How can a few protein loops grip a site that mixes charged side chains, aromatic rings and exposed backbone? Polar groups that give up water need new partners, and nonpolar ones need a close fit. Here a nanobody faces that problem on a DUF1508 domain-containing protein from Apibacter. All structures are computed, and each effect comes from comparing predicted interfaces, not from measurement.

Target: MIYPRNNKKFYFEIDKNEDNLFYFQLKDEEGNIYLERGAYTYKTNCKHGIKSVIRNSKNRERFIIKQASNKKWTCSLTAGNGRAIAFTPYFKTKFRIEKFVEDLPRKVHLAKFSDKTKRIPQWTINN

Starting nanobody: DVQLQASGGGSVQAGGSLRLSCVASQNIIRFWAVGWYRQVPGSQRERVALIVDGIITYAGSVEGRFTISRDNAKNSIYLQMNNLKPEDSAVYYCRASRAHGYWGQGTQVTVSS

In silico complex, binder last:
């Protein structure tokens, strides 16, 4: 039996970039990115960022859609104080970003956690 | 897809000043870290100045003499370099990063005695 694709798994992934700074991405199992935020010097701050996204994504008014200077559309998720805590990818049209954002709270709610840094020493950068 | 154009290099005498600029092809507010690195031939690039989430750090050799800043409206990153020394001579590269990092093409700074 083939399971429907709408049973996708979503997860917040913590990783380190080339500058040895922590970041998170909300991803599906195909690697598509839905939300991201970085950089953090400490993993604990990155984990707090994920918790803030989970909390604030329940409030639709915290998703701020705007057109960027490159004429593409993007969305920021904000905390109660108005600070951006995560960002979506860019989209060519307002309609596409609106449809993308409409389903984000469900994806956030379903997401599990993945920490890709657990087996890498703190001072090692893999190229 | 992401392009960084660095400019403002040149030749100055020791004690002089230069201001480097870097213009990004995308909104720099989306980058988690922006900064300047420098490299002399035969050596690895070294970090000069970095802004991470509003927190600025400098290499010890330039602290007090160099000032990094950013202007999100102009998609630009700046490095004001004062009291330049011959050991500051290098190719200077701007960098912007999120999950992946991007480099500018570099601009030569030459400081003569």
């Amino acid at each position: 039996m083939i399971y429907p694709r709408n049973n996708k798994k979503f997860y917040f992934e913590i990783d380190k970039n080339e500058d040895n700074l922590f970041y998170f991405q909300l991803k599906d199992e195909e690697g598509n990115i839905y939300l991201e935020r970085g950089a953090y010097t400490y993993k604990t701050n990155c984990k707090h960022g994920i918790k803030s996204v989970i909390r604030n994504s329940k409030n639709r008014e915290r998703f701020i859609i705007k057109q960027a200077s490159n004429k593409k559309w993007t969305c920021s998720l904000t905390a109660g104080n108005g600070r951006a805590i995560a960002f979506t990818p860019y989209f060519k049209t307002k309609f596409r970003i609106e449809k993308f954002v409409e389903d984000l709270p469900r994806k956030v709610h379903l997401a599990k956690f993945s920490d890709k840094t657990k087996r890498i020493p703190q001072w090692t950068i893999n190229n | 897809d992401v392009q960084l154009q660095a400019s403002g290099g040149g030749s100055v005498q020791a004690g002089g000043s230069l201001r480097l600029s870097c213009v990004a092809s995308q909104n720099i507010i989306r980058f988690w870290a922006v900064g300047w690195y420098r490299q002399v031939p035969g050596s690895q690039r070294e970090r000069v100045a970095l802004i991470v989430d509003g927190i600025i750090t400098y290499a010890g050799s330039v602290e007090g003499r160099f000032t990094i800043s950013r202007d999100n409206a102009k998609n630009s990153i700046y490095l004001q370099m004062n009291n330049l020394k011959p050991e500051d001579s290098a190719v200077y590269y701007c960098r912007a990063s999120r999950a992946h990092g991007y480099w500018g093409q570099g601009t030569q700074v030459t400081v003569s005695s």

Numbering is sequential along each chain, not by an antibody scheme. Every swap is made in the binder, starting from the incumbent, the best design so far.

## Trial 1: CDR2 and CDR3

What does D53->R/A99->N do? It brings a large predicted loss. Binder D53 had a salt bridge with target R37, and binder A99 lay against target Y23. Like charges may now repel, but the variant has no reliable pose to check.

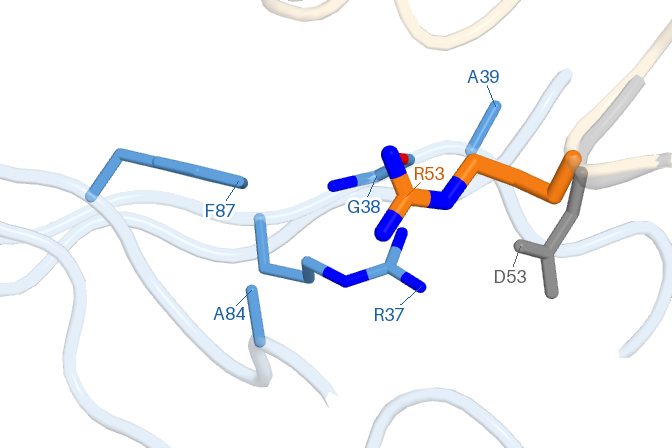
D53->R, overlaid on the earlier pose near target R37, with the old side chain gray, the new one orange and target residues blue. In every panel, a dashed line is a polar contact in that particular model; a bond that most other predictions lack is treated as absent in the text.

## Trial 2: CDR1 and CDR2

How does I29->L/V52->A fare? The predicted gain is large, making this the incumbent. The binder shifts: position 52 trades target L21 and A39 for Y40, and binder F31 reaches target A84 and F87. The smaller alanine may permit this reseating, while neither residue at 29 makes steady contact.

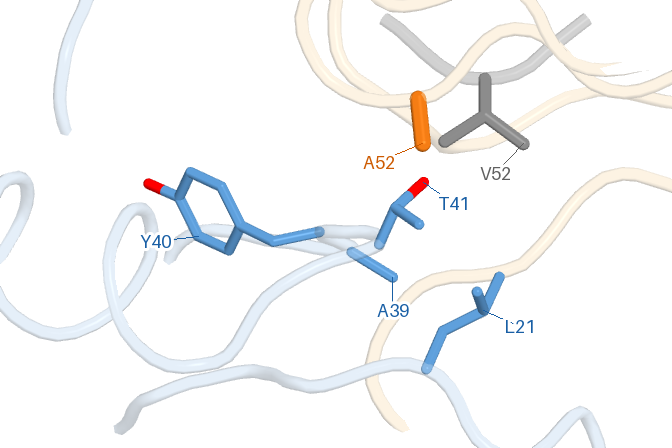
V52->A beside target L21, A39 and Y40.

## Trial 3: CDR1 and CDR3

What comes of W32->V/H100->R? It is predicted to boost binding and is carried forward. In the shifted pose, W32 only grazed target G38. Valine nestles along target R37 through Y40 and forms a backbone hydrogen bond with G38, suggesting that a compact side chain lets the main chains meet. Binder R100 has no stable partner.

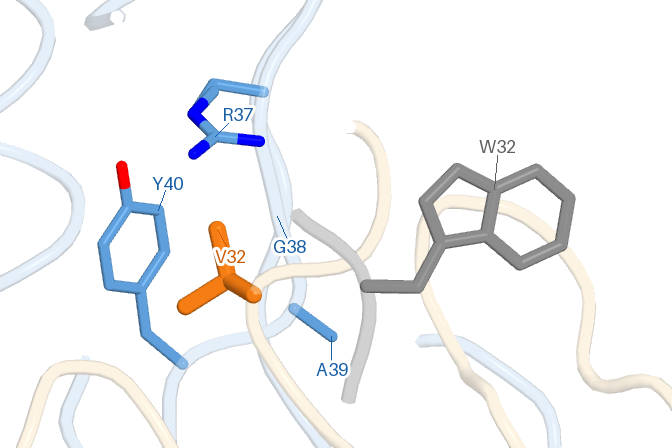
W32->V along target R37 through Y40.

## Trial 4: CDR1 and CDR3

And V32->M/R98->V? This pair is predicted to be harmful. Methionine merely brushes the stretch that V32 fitted. Valine at 98 keeps the backbone bond to target N17 but cannot replace arginine's salt bridge with target E36.

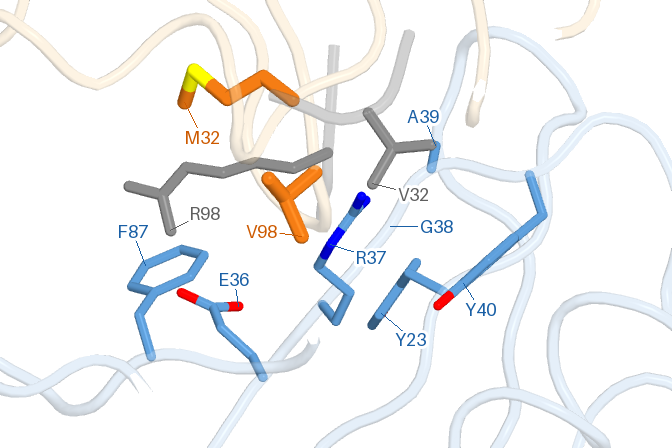
R98->V/V32->M near target E36, G38 and A39.

## Trial 5: CDR2 and CDR3

What follows from I55->P/R95->L? A predicted gain, and a new incumbent. Leucine gives up salt bridges with target E18 and D19 but still rests on D19, and proline loosens contact with target Y42. Compensation may lie nearby, as binder A33 and D53 gain hydrogen bonds to the backbone of target A39 and T41, respectively.

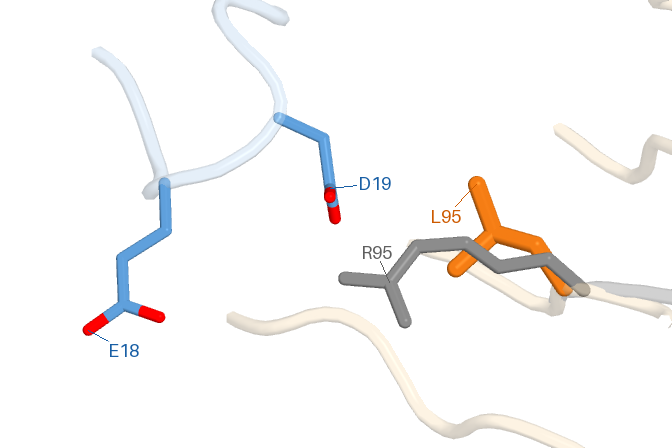
R95->L beside target E18 and D19.

## Trial 6: CDR1

Does L29->I/F31->L matter? It is predicted to destabilize the complex greatly. Yet position 29 keeps its backbone bond to target R37, and position 31 hardly touches the target either way. The contacts leave this result unexplained.

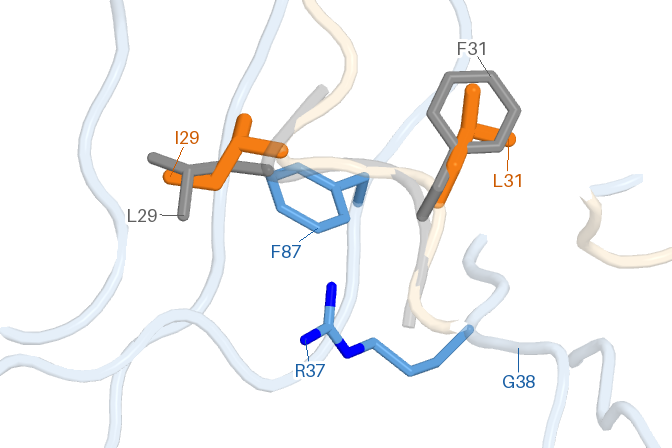
L29->I/F31->L near target R37, G38 and F87.

## Trial 7: CDR2 and CDR3

How about G54->P/S97->T? Binding is predicted to diminish. Threonine preserves serine's bonds to target N17 and A39, but binder A33 and D53 lose the bonds gained in trial 5. Proline in place of flexible glycine may distort the loop.

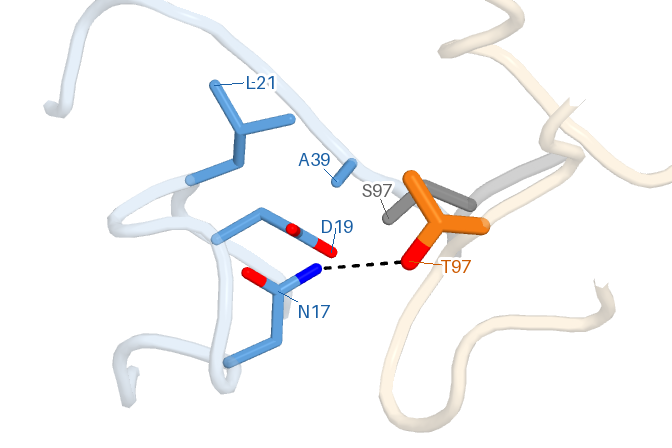
S97->T near target N17 and A39.

## Trial 8: CDR1 and CDR3

What happens with V32->F/R98->L? The predicted loss is large. Both new side chains reach target F87, but the close fit along target R37 through Y40 and the salt bridge to E36 disappear. Added hydrophobic contact seems a poor substitute.

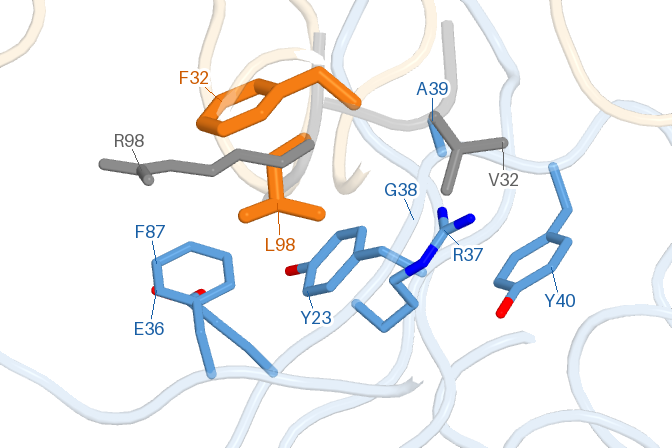
R98->L/V32->F near target E36, G38 and F87.

## Trial 9: CDR2 and CDR3

Where does D53->S/S97->Y lead? To a large predicted loss, with no trustworthy pose. In the incumbent, D53 hydrogen-bonds to target T41 and N45 and to the backbone of T41 and Y42. Serine may be too short for that network, and tyrosine may crowd the spot where binder S97 meets target N17.

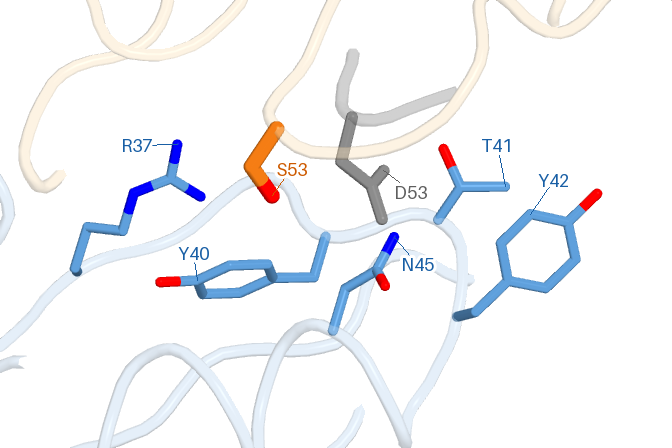
D53->S near target T41, Y42 and N45.

## Trial 10: CDR2 and CDR3

What is the effect of D53->G/A99->G? It is predicted to be very harmful, and the binder finds no dependable placement. The swaps remove both the carboxylate serving target T41 and N45 and the methyl group against target Y23. Glycines may also loosen the loops.

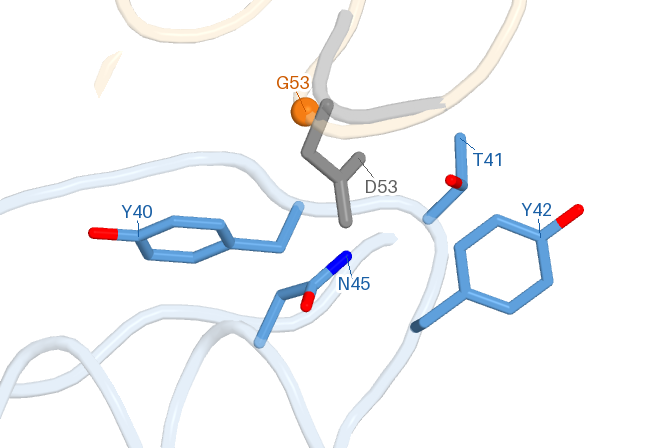
D53->G, overlaid on the earlier pose near target T41, Y42 and N45.

## Trial 11: Positions 50 and 100

How does L50->N/R100->Q compare? It gives a predicted loss. Position 50 loses its light touch on target L21 and T41, position 100 still skims target N17, and binder L95 leaves target D19. Such small changes offer only a partial explanation.

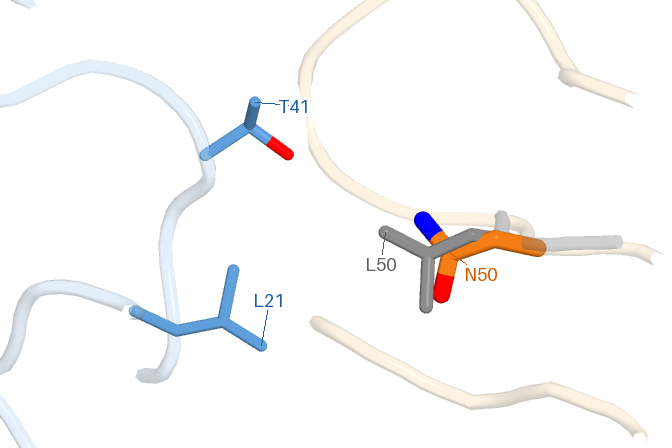
L50->N near target L21 and T41.

## Trial 12: CDR3

What does L95->D/S97->T bring? It is predicted to diminish binding sharply. Aspartate puts a negative charge beside target D19, and position 97 loses its bonds to target N17 and A39. Threonine kept those bonds in trial 7, so repulsion is the likelier culprit.

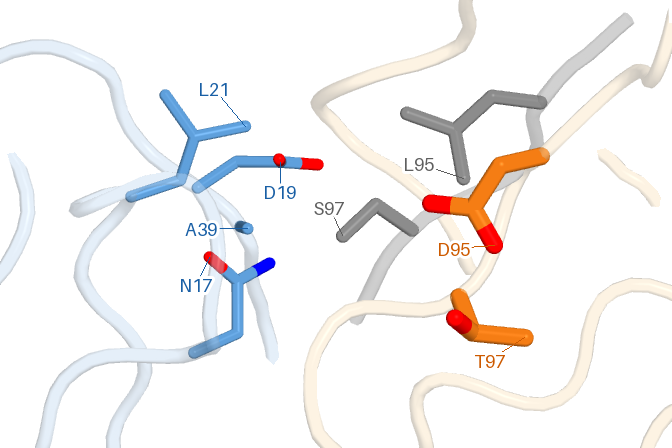
S97->T/L95->D near target N17, D19 and A39.

## Trial 13: CDR1 and CDR2

What about L29->S/G54->L? The complex is predicted to be destabilized. Binder positions 29 and 30 lose their backbone bonds to target R37, and binder Q26 lets go of target Y90. Leucine at 54 finds no lasting contact, where glycine lightly touched target T41 and Y42.

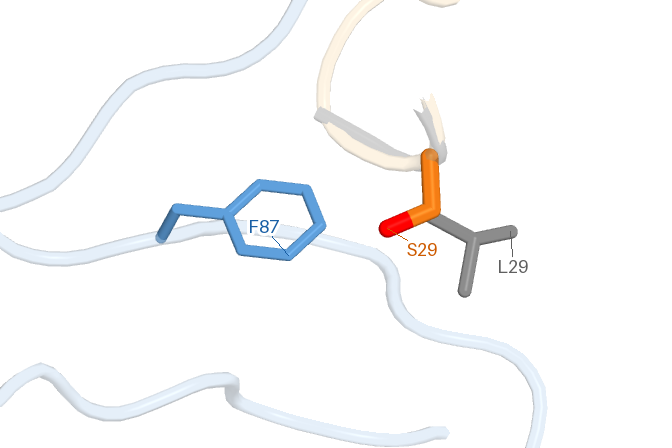
L29->S near target F87.

## Trial 14: CDR1 and CDR2

Does L29->N/P55->G change things? It is predicted to be harmless, scarcely differing from the incumbent, which stays. Asparagine keeps the backbone bond to target R37, and glycine forfeits only a faint touch on target Y42. Neither leucine nor proline appears essential here.

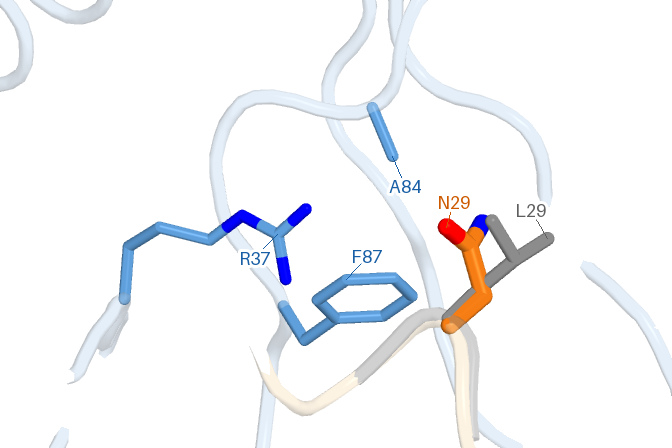
L29->N near target R37, A84 and F87.

## Trial 15: CDR1 and CDR3

What results from R30->P/R98->L? A large predicted loss. Binder R30 hydrogen-bonded to target T74 and the T88 backbone, lay against target F87 and Y90, and made a backbone bond to target R37. Proline, short and lacking a backbone NH, keeps none of this. Leucine at 98 also sacrifices the salt bridge to target E36.

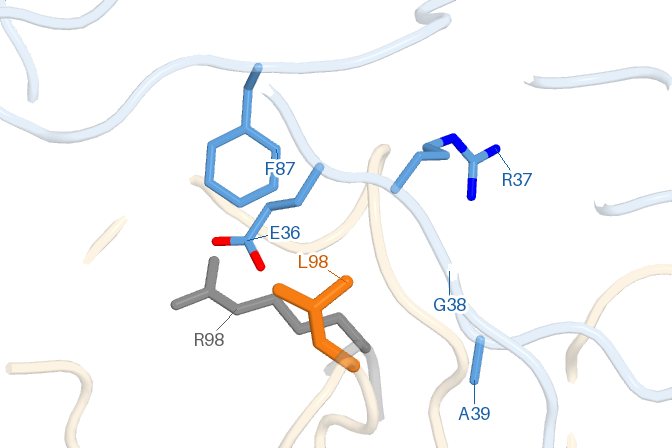
R98->L near target E36, R37 and F87.

## Trial 16: CDR1

How does V32->F/A33->S turn out? It is predicted to destabilize the complex severely. Phenylalanine only grazes target G38, losing valine's fit and backbone bond. Serine still hydrogen-bonds to the backbone of target A39, but the main-chain pairing is gone. Bulk at 32 probably pries the chains apart.

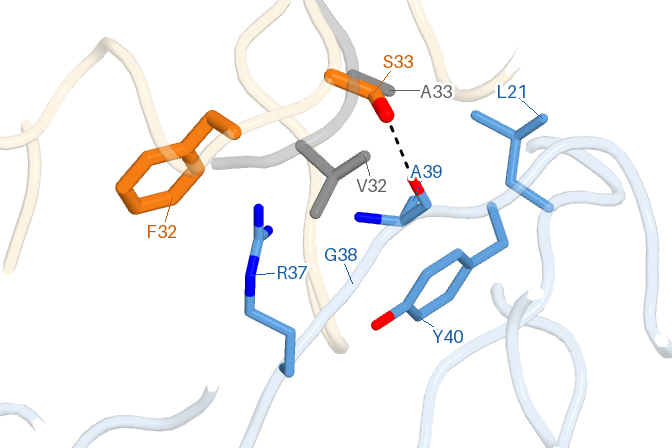
V32->F/A33->S along target R37 through Y40.

## Trial 17: CDR1 and CDR3

What does A33->I/A99->I do? The predicted loss is large. I33 reaches target L21 and I99 reaches target E36, but position 33 loses its backbone bond to target A39, and binder Q26 and L29 lose their holds on target Y90 and R37. The bigger side chains may act as wedges.

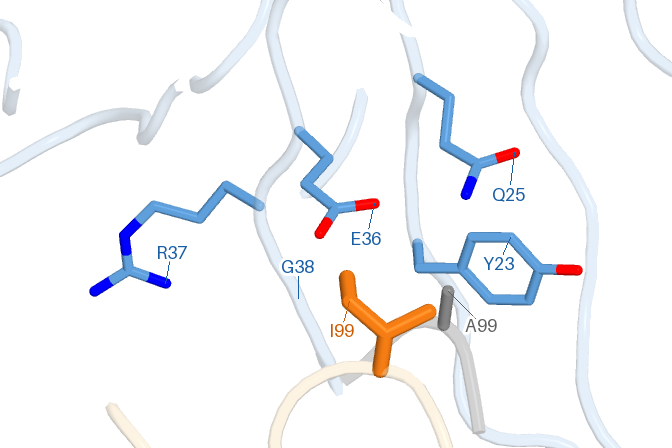
A99->I near target Y23 and E36.

## What this target wants

The best design comes from trial 5. It carries I29->L/W32->V/V52->A/I55->P/R95->L/H100->R and has a large predicted gain over the start.

Final nanobody: DVQLQASGGGSVQAGGSLRLSCVASQNILRFVAVGWYRQVPGSQRERVALIADGPITYAGSVEGRFTISRDNAKNSIYLQMNNLKPEDSAVYYCLASRARGYWGQGTQVTVSS

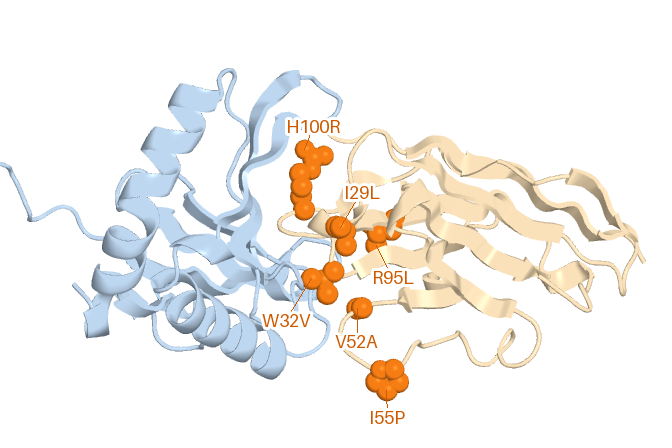
The final complex, with the target pale blue, the binder pale orange and changed side chains as orange spheres.

Because swaps came in pairs, lessons about single positions are inferences. The predictions favor backbone pairing with target R37, G38 and A39, supplied by binder L29, R30, V32, A33 and S97. Compact side chains suit this core: valine at 32, alanine at 33 and serine at 97, with alanines nearby at 52 and 99.

Around the core, they favor specific polar anchors: binder R30 at target T74, F87, T88 and Y90, binder D53 at target T41, Y42 and N45, and binder R98 at target E36. Binder Q26 adds a hydrogen bond to target Y90, and leucine at 95 suffices against target D19.

The predictions disfavor bulk at 32, 33, 97 or 99, replacement of those anchors or of G54, and an acidic residue at 95. Extra hydrophobic contact does not appear to repay lost backbone bonds.